Antibody substitutions against a ParB/Sulfiredoxin domain

A lone tryptophan sits in a loop of the target, a ParB/Sulfiredoxin domain-containing protein from Candidatus Shapirobacteria. The binder is an antibody Fv. All structures and outcomes here come from computational prediction, with no laboratory measurement behind them.

Target: MTERMVKLDKNVIFPTGYPRKESSINVGRVTRLEDLSLWDIMVDDIDGLLFVFEGNHRVGRALELAEGQEIPLDVERVSFQRKAEILAFQDKMANNGIRNYPDFIQRMQQLRKEK

Starting design: VH: QVQLVQSGAEVKKPGSSVKVSCKASGYTFTDHSINWVRQAPGQGLEWMGRIIIVSGKADYNGKFKGRVTITADKSTSTAYMELSSLRSEDTAVYYCARPEGRISGFAYWGQGTLVTVSS VL: DIVMTQTPLSLPVTPGEPASISCRSSKSLDEYTDHIFLYWYLQKPGQSPQLLIYQVSNRFSGVPDRFSGSGSGTDFTLKISRVEAEDVGVYYCAQKLGSRVTFGGGTKVEIK

Modelled complex:
């Protein structure tokens, strides 16, 4: 696993989970990228696309605040088996309305507004 | 088999420095971080810092800011922790420790190095 | 900084009986993370610490199934279903936030 400075790009970085209400509210309280805790954001690299293992909500918030800026990510090379697992889960998420970070962010925004 | 073997016990005077070594074997040294944890006599565990071996980047507990330097030598598979400006309260057993994976906590520990700081 | 508070500080037990150790964090450990970085370690007398539980409830390799972890938010528990003589020592919970690790103060388990 290697720490790299990576440009926040919603066409390159993909979520691997569904937004949770409390997490969505909590990251929403942060209004500037420098105030966001960027520790332990971990991603899997599949052919230059980055799939978030840890930090789904924080990356979503970072994309809302400052797309195009660089953040530190812990990048891991994946086995063939791990790649297949990630891609299968991505298909499942897409079938449930979360294809990418724009979808993830929209859902986070909805969850912040719910009672 | 993963092993972390530390240098021997040391007796130091206040104001001096100590450098503890941790030699790793049984795995690819650059694949895992090395963390340093200390334990004063009769006390609990205290994380001091860590080094990411492949990059050489170290992160420190702010309590020790400016007094702790953690380094590694890839050619000898050895990590080092240096604590400067020693005080009597720095008397402790110093451990190196390594995680198993990115979520697993410290699976492997060195045997510990007693550092005694006395006048 | 996150403070980890363990109770009790000392836990005398009779062999064969259950034991329960509590760990409370000063902040929620599942606030906005995908994983809960909470761990349990055992330090037997005269030994280095050993990992028992990672991510709240996962036993590390070789750890007997009498050890179980649970909890969420700020409240976490380690249970030993039947204490054995080899289980004596000091138990520490720990959390990870970024690179930073904070240990609880420890719970000494001893045979009475």
């Amino acid at each position: 696993m290697t720490e790299r400075m990576v440009k926040l790009d919603k066409n390159v970085i993909f979520p691997t989970g569904y937004p949770r209400k409390e997490s969505s509210i909590n990251v929403g309280r942060v209004t500037r990228l420098e105030d966001l805790s960027l520790w332990d954001i971990m991603v899997d690299d599949i052919d230059g696309l980055l799939f978030v293992f840890e930090g789904n909500h924080r990356v979503g918030r970072a994309l809302e605040l400052a797309e195009g800026q660089e953040i530190p990510l812990d990048v891991e090379r994946v086995s063939f088996q791990r790649k297949a697992e990630i891609l299968a889960f991505q298909d499942k998420m897409a079938n449930n309305g979360i294809r990418n970070y724009p979808d993830f962010i929209q859902r986070m925004q909805q969850l912040r507004k719910e009672k | 088999q993963v092993q972390l073997v530390q240098s021997g016990a040391e007796v130091k005077k206040p104001g001096s420095s100590v450098k503890v070594s941790c030699k790793a074997s049984g795995y690819t040294f650059t694949d895992h971080s090395i963390n340093w944890v200390r334990q004063a006599p009769g006390q609990g565990l205290e994380w001091m810092g860590r080094i990411i071996i492949v990059s050489g980047k170290a992160d420190y507990n702010g309590k020790f800011k400016g007094r702790v330097t953690i380094t590694a030598d890839k050619s000898t598979s050895t990590a080092y922790m240096e604590l400067s400006s020693l005080r009597s309260e720095d008397t402790a057993v110093y451990y190196c420790a390594r995680p198993e994976g990115r979520i697993s906590g410290f699976a492997y520990w060195g045997q510990g190095t007693l550092v005694t700081v006395s006048s | 900084d996150i403070v980890m508070t363990q109770t009790p500080l000392s836990l005398p037990v009779t062999p064969g009986e259950p034991a329960s150790i509590s760990c409370r964090s000063s902040k929620s450990l599942d606030e906005y993370t995908d994983h809960i970085f909470l761990y349990w370690y055992l330090q037997k007398p005269g030994q280095s610490p050993q990992l028992l539980i990672y991510q709240v409830s996962n036993r590390f390799s070789g750890v007997p199934d009498r050890f179980s972890g649970s909890g969420s938010g700020t409240d976490f528990t380690l249970k030993i279903s039947r204490v054995e003589a080899e289980d004596v020592g000091v138990y520490y919970c720990a959390q990870k936030l970024g690179s930073r690790v904070t240990f609880g103060g420890g719970t000494k388990v001893e045979i009475k």

Numbering runs sequentially along each chain, without an antibody scheme. Each variant is made from the reference, the best design so far, and its substitutions are kept only if it comes out ahead.

1. Problem: Heavy-chain I103 rests against target F53, and light-chain Y32 against target V27 and R58. What does I103S+Y32R do? Solution: The variant is predicted to bind more weakly. S103 has no stable partner, R32 only grazes target R20 and S23, and the antibody shifts. Lost hydrophobic packing may be responsible, though the substitutions cannot be separated.

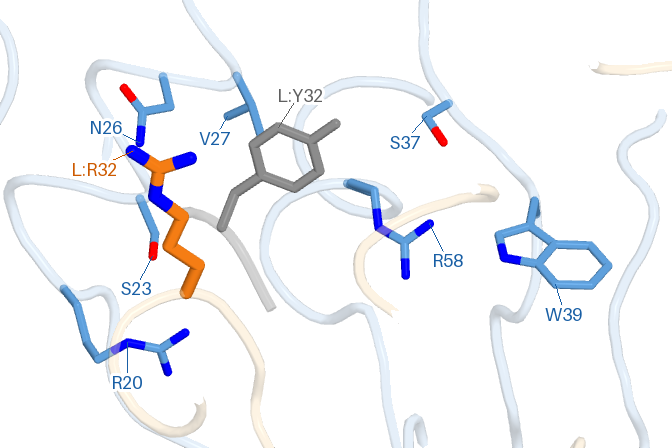
Light-chain Y32R near target R20, S23, V27 and R58, with the old side chain gray, the new orange and the target's residues blue. Throughout, dashed lines are the polar contacts of just the one model drawn; the text counts only contacts that most of the models share.

2. Problem: Heavy-chain R102 touches target M1, M42 and F53, forms salt bridges with D44 and E76, and lies near positively charged R82. How does R102K fare? Solution: It scores above the reference and replaces it. Lysine keeps these partners except E76, while contacts around target W39 rearrange. Its smaller charged tip may fit this mixed hydrophobic and acidic patch better.

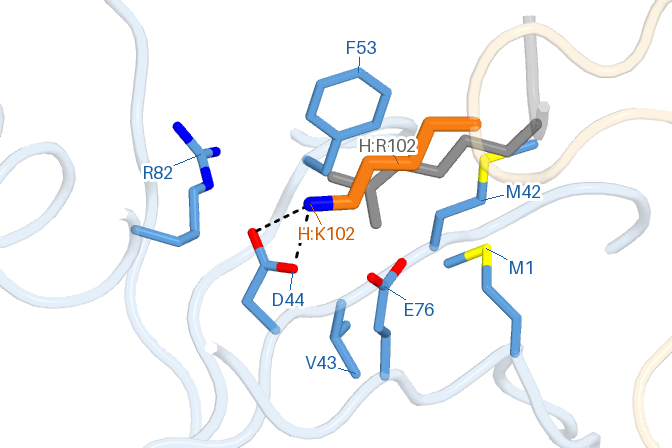
Heavy-chain R102K among target M1, M42, D44, F53 and E76.

3. Problem: Light-chain D30 grazes target R20, Y32 meets target N26, V27 and R58, and S99 touches target W39. What follows from D30S+Y32G+S99T? Solution: The variant comes out far behind in the prediction. It cannot be placed reliably, so its contacts are unknown. Replacing tyrosine with flexible glycine could loosen CDR-L1, but the other substitutions may contribute.

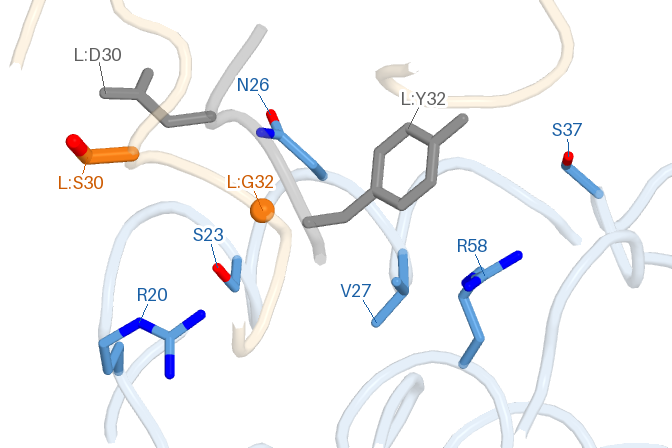
Light-chain D30S+Y32G with target R20, N26, V27 and R58.

4. Problem: Heavy-chain I52 lies against target E3 and W39, and light-chain F37 against target E54. What happens with I52S+F37Y? Solution: The predicted effect is positive, and both are kept. S52 hydrogen-bonds to E3 and still touches W39, while Y37 adds a hydrogen bond to E54. Hydroxyls probably suit these glutamates better than bare hydrocarbon does, though neither substitution is tested alone.

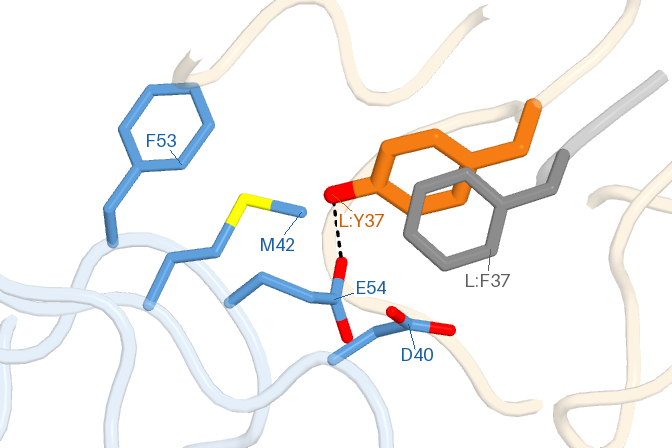
Light-chain F37Y beside target F53 and E54.

5. Problem: Heavy-chain I51 brushes target W39, light-chain D30 brushes target R20, and light-chain Y37 bonds to target E54. Where does I51D+D30Q+Y37S land? Solution: It scores far below the reference. None of the new residues holds a lasting contact. Serine is probably too short to reach E54, and a charge at position 51 may disturb CDR-H2.

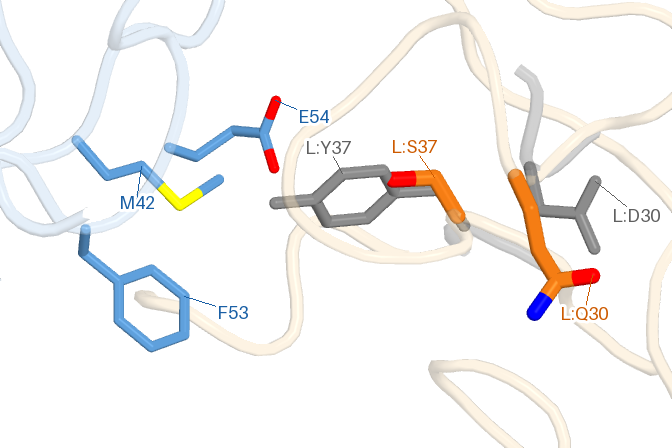
Light-chain D30Q+Y37S with target M42, F53 and E54.

6. Problem: Light-chain S99 hydrogen-bonds to target S37 and touches target W39. What does S99I change? Solution: The variant is predicted to bind more weakly. Isoleucine leans on S37 but loses the hydrogen bond and the W39 contact, suggesting that this spot suits a small polar side chain.

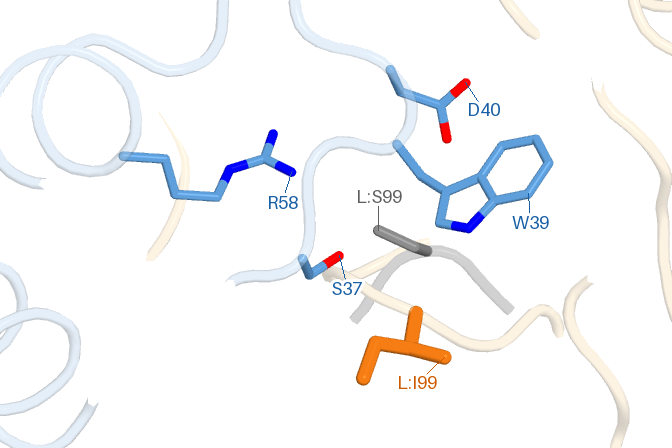
Light-chain S99I near target S37, W39 and D40.

7. Problem: Heavy-chain S55, in CDR-H2, only skims target M5. How does S55T compare? Solution: It comes out ahead in the prediction and becomes the reference. Threonine settles against target P72, its extra methyl group plausibly supplying nonpolar surface for the proline ring.

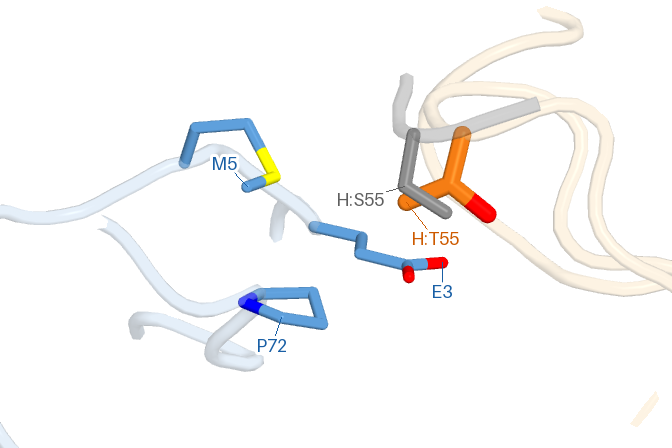
Heavy-chain S55T near target E3, M5 and P72.

8. Problem: Heavy-chain K102 now touches target M1, M42, F53 and E76 and pairs with D44. What does the reversal K102R do here? Solution: The predicted effect is strongly negative. Arginine retains only M1 and M42, and light-chain E31 loses its backbone bonds to target R20 and S23. The bulkier group may unsettle the wider interface.

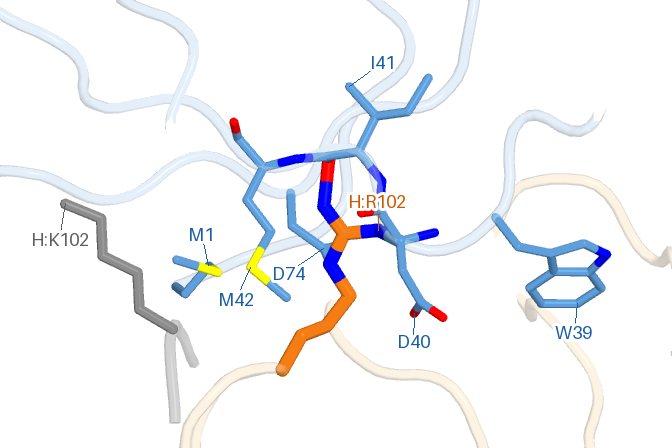
Heavy-chain K102R near target M1 and M42, with the old binder laid onto the new pose.

9. Problem: Light-chain F60, in CDR-L2, has no persistent target contact. Does F60Y matter? Solution: It scores about level with the reference and is dropped. Tyrosine finds no partner either, presumably because it lies too far from the target.

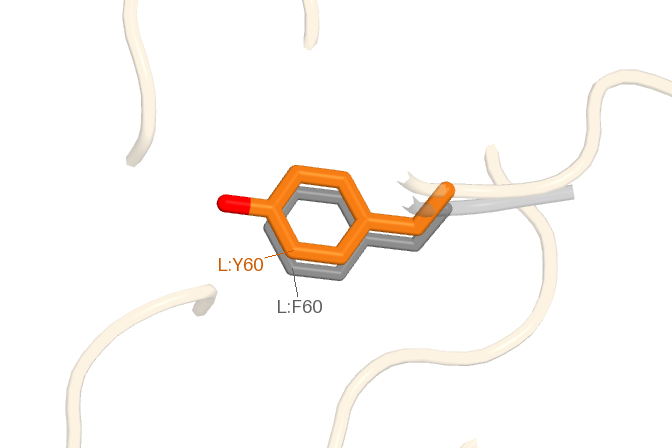
Light-chain F60Y, with no target residue close enough to draw.

10. Problem: Heavy-chain S52 contacts target E3 and W39, light-chain Y32 meets target E22 and N26, and light-chain D34 hydrogen-bonds to target E54, G55 and N56. What about S52H+Y32K+D34I? Solution: The variant is predicted to bind much more weakly. No dependable arrangement emerges. Isoleucine cannot reproduce aspartate's side-chain hydrogen bonds, which is one possible cause among the three changes.

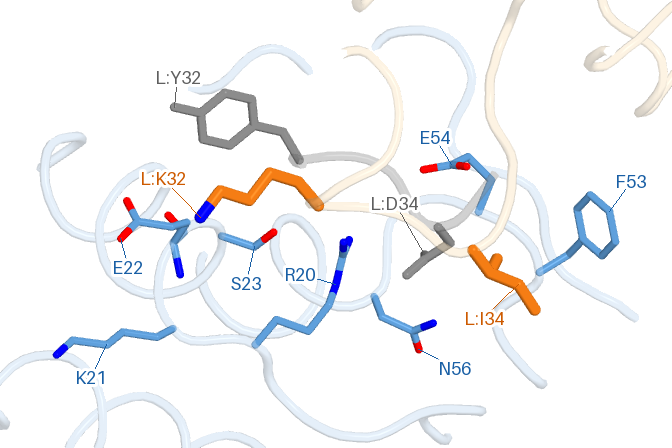
Light-chain Y32K+D34I near target E22, E54 and N56, laid onto the earlier design's pose.

11. Problem: Light-chain E31 bonds through its backbone to target R20 and S23, with its charge close to target E22. What does E31S bring? Solution: The prediction is essentially unchanged, so E31 stays. Serine only brushes those residues, while light-chain Y32 and D34 gain bonds to R20. These neighbours may make up for the loss.

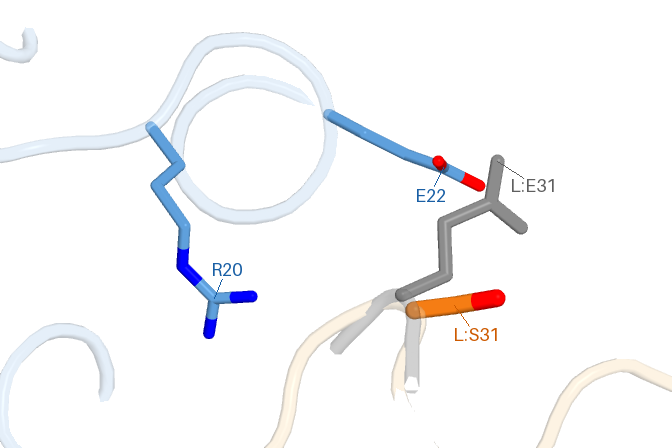
Light-chain E31S beside target R20 and E22.

12. Problem: Heavy-chain D31 touches target T2 and pairs backbones with target E3. Light-chain D34 bonds to target E54, G55 and N56, and light-chain G98 skims target S37, W39 and D40. How does D31Y+D34Y+G98R fare? Solution: It falls far behind in the prediction. Its placement is too uncertain to read contacts from. Three larger side chains may crowd the interface, and losing D34 is again a suspect.

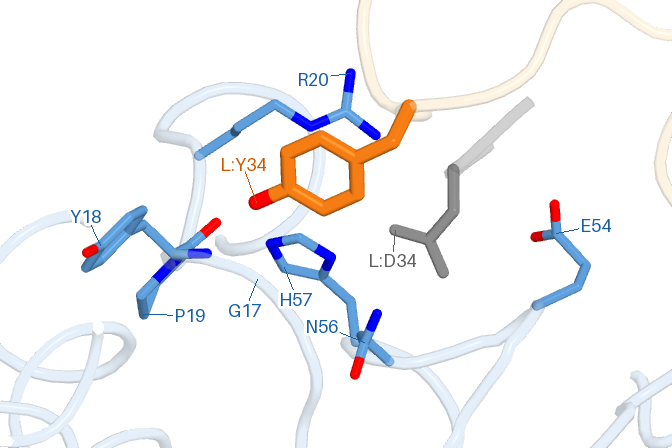
Light-chain D34Y near target R20, E54 and N56, laid onto the earlier design's pose.

13. Problem: Heavy-chain I103 now lacks a stable contact, light-chain T33 bonds through its backbone to target R20, and light-chain G98 still skims the target's W39 loop. What does I103V+T33D+G98L do? Solution: The variant is predicted to bind more tightly, and all three carry forward. V103 stays unengaged, L98 grazes target N26, and D33 keeps the backbone bond despite approaching negatively charged target E54. The gain may be indirect: although some contacts elsewhere disappear, light-chain D34 forms a salt bridge with R20 and light-chain S99 bonds to the W39 backbone.

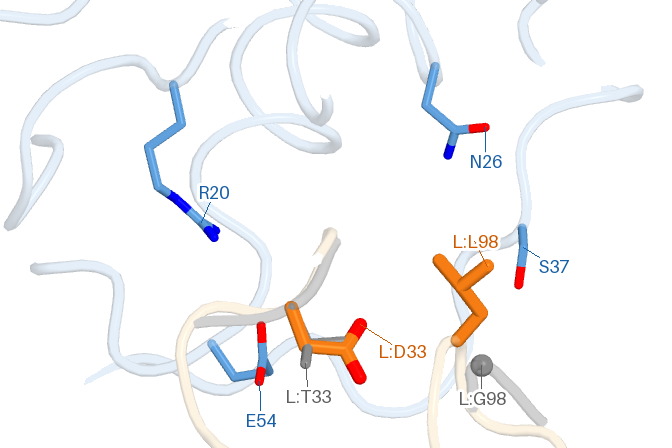
Light-chain T33D+G98L with target R20, N26, S37 and E54.

14. Problem: Heavy-chain K102 now meets target M1 and F53 and pairs with both D44 and E76. How does K102R compare in this setting? Solution: It scores below the reference. Arginine keeps both salt bridges and adds contact with target M42, so the contacts do not explain the result.

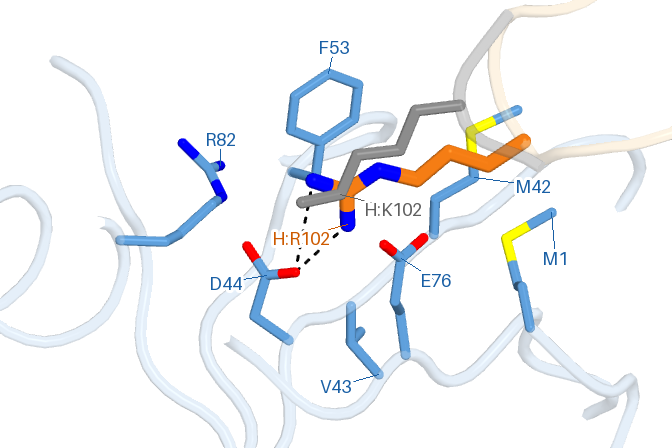
Heavy-chain K102R among target M42, D44, F53, E76 and R82.

15. Problem: Heavy-chain R50 lies against target W39 and forms a salt bridge with target D40. What follows from R50M? Solution: The predicted effect is large and negative. Methionine still touches W39 but cannot pair with D40, and several light-chain contacts rearrange. Packing alone apparently cannot replace the positive charge.

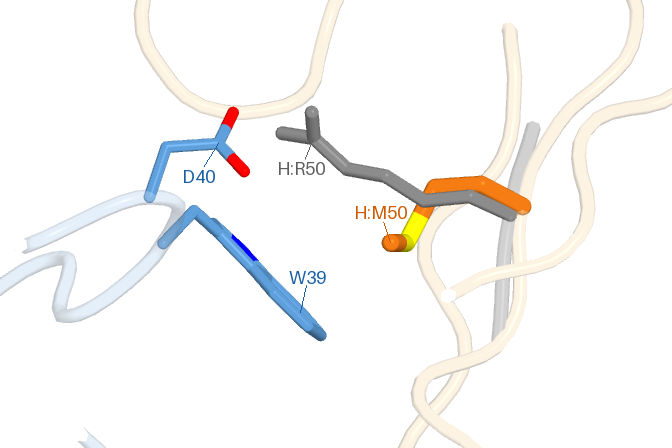
Heavy-chain R50M beside target W39 and D40.

16. Problem: Heavy-chain S52 contacts target E3 and W39. Light-chain E31 now grazes target R20, while light-chain Y32 touches target E22 and N26 and bonds through its backbone to R20 and S23. Where does S52G+E31F+Y32V land? Solution: It comes out behind in the prediction. V32 keeps the backbone bonds and F31 engages R20 and E22, but G52 scarcely reaches E3 or W39. Losing the serine hydroxyl or the tyrosine ring may outweigh the gains.

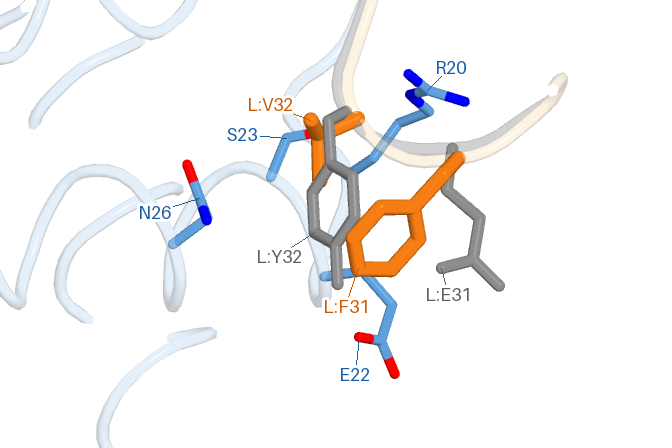
Light-chain E31F+Y32V with target R20, E22, S23 and N26.

17. Problem: Light-chain D30 brushes target R20, D33 bonds to it through the backbone, and H35 touches target F53 and bonds to its backbone. What does D30Q+D33N+H35I do? Solution: It scores far below the reference. Q30 bonds to R20 and N33 to target E54, but I35 touches F53 without the hydrogen bond, and light-chain D34 loses hold of E54. The new bonds probably cannot compensate for the disrupted network.

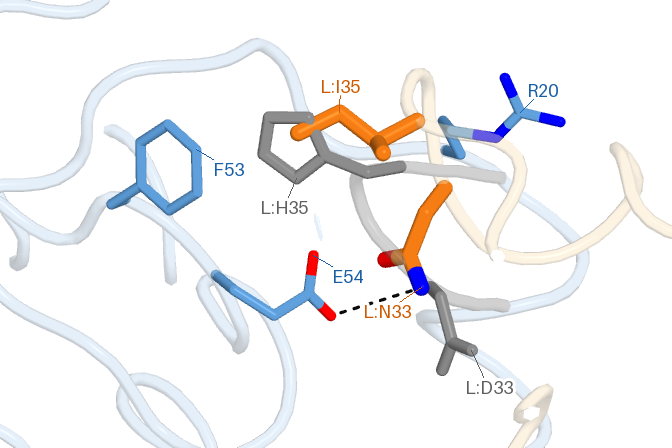
Light-chain D33N+H35I with target R20, F53 and E54.

The best design is variant 13, predicted to bind much more tightly than the start. It carries heavy-chain I52S+S55T+R102K+I103V and light-chain T33D+F37Y+G98L.

Final design: VH: QVQLVQSGAEVKKPGSSVKVSCKASGYTFTDHSINWVRQAPGQGLEWMGRISIVTGKADYNGKFKGRVTITADKSTSTAYMELSSLRSEDTAVYYCARPEGKVSGFAYWGQGTLVTVSS VL: DIVMTQTPLSLPVTPGEPASISCRSSKSLDEYDDHIYLYWYLQKPGQSPQLLIYQVSNRFSGVPDRFSGSGSGTDFTLKISRVEAEDVGVYYCAQKLLSRVTFGGGTKVEIK

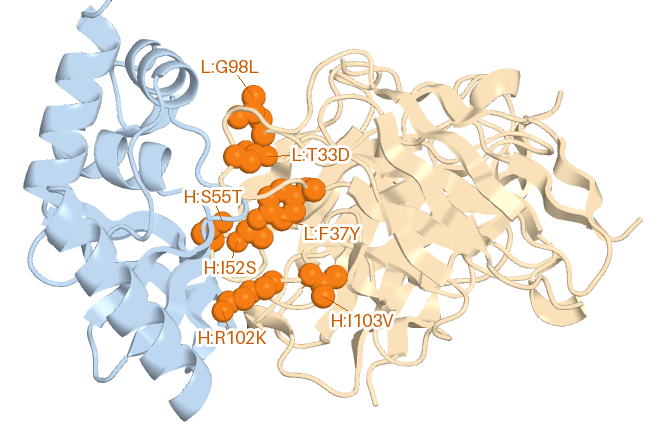
The final complex, with the target pale blue, the binder pale orange and side chains that differ from the start as orange spheres.

On the heavy chain, the predictions favor arginine at 50 for target W39 and D40, lysine over arginine at 102 for target D44 and E76, and threonine at 55 against target P72. On the light chain, they favor serine over isoleucine at 99, beside the W39 loop. Single substitutions support each of these choices.

Combined substitutions suggest, less firmly, hydroxyls at heavy-chain 52 and light-chain 37 for target E3 and E54. They also favor keeping light-chain Y32 against target E22 and N26, and light-chain D34 and H35 for hydrogen bonds along target F53 to N56. The changes to avoid, by these predictions, are removing the charge at heavy-chain 50 and trading hydrogen-bonding side chains for hydrophobic ones, even where the packing survives.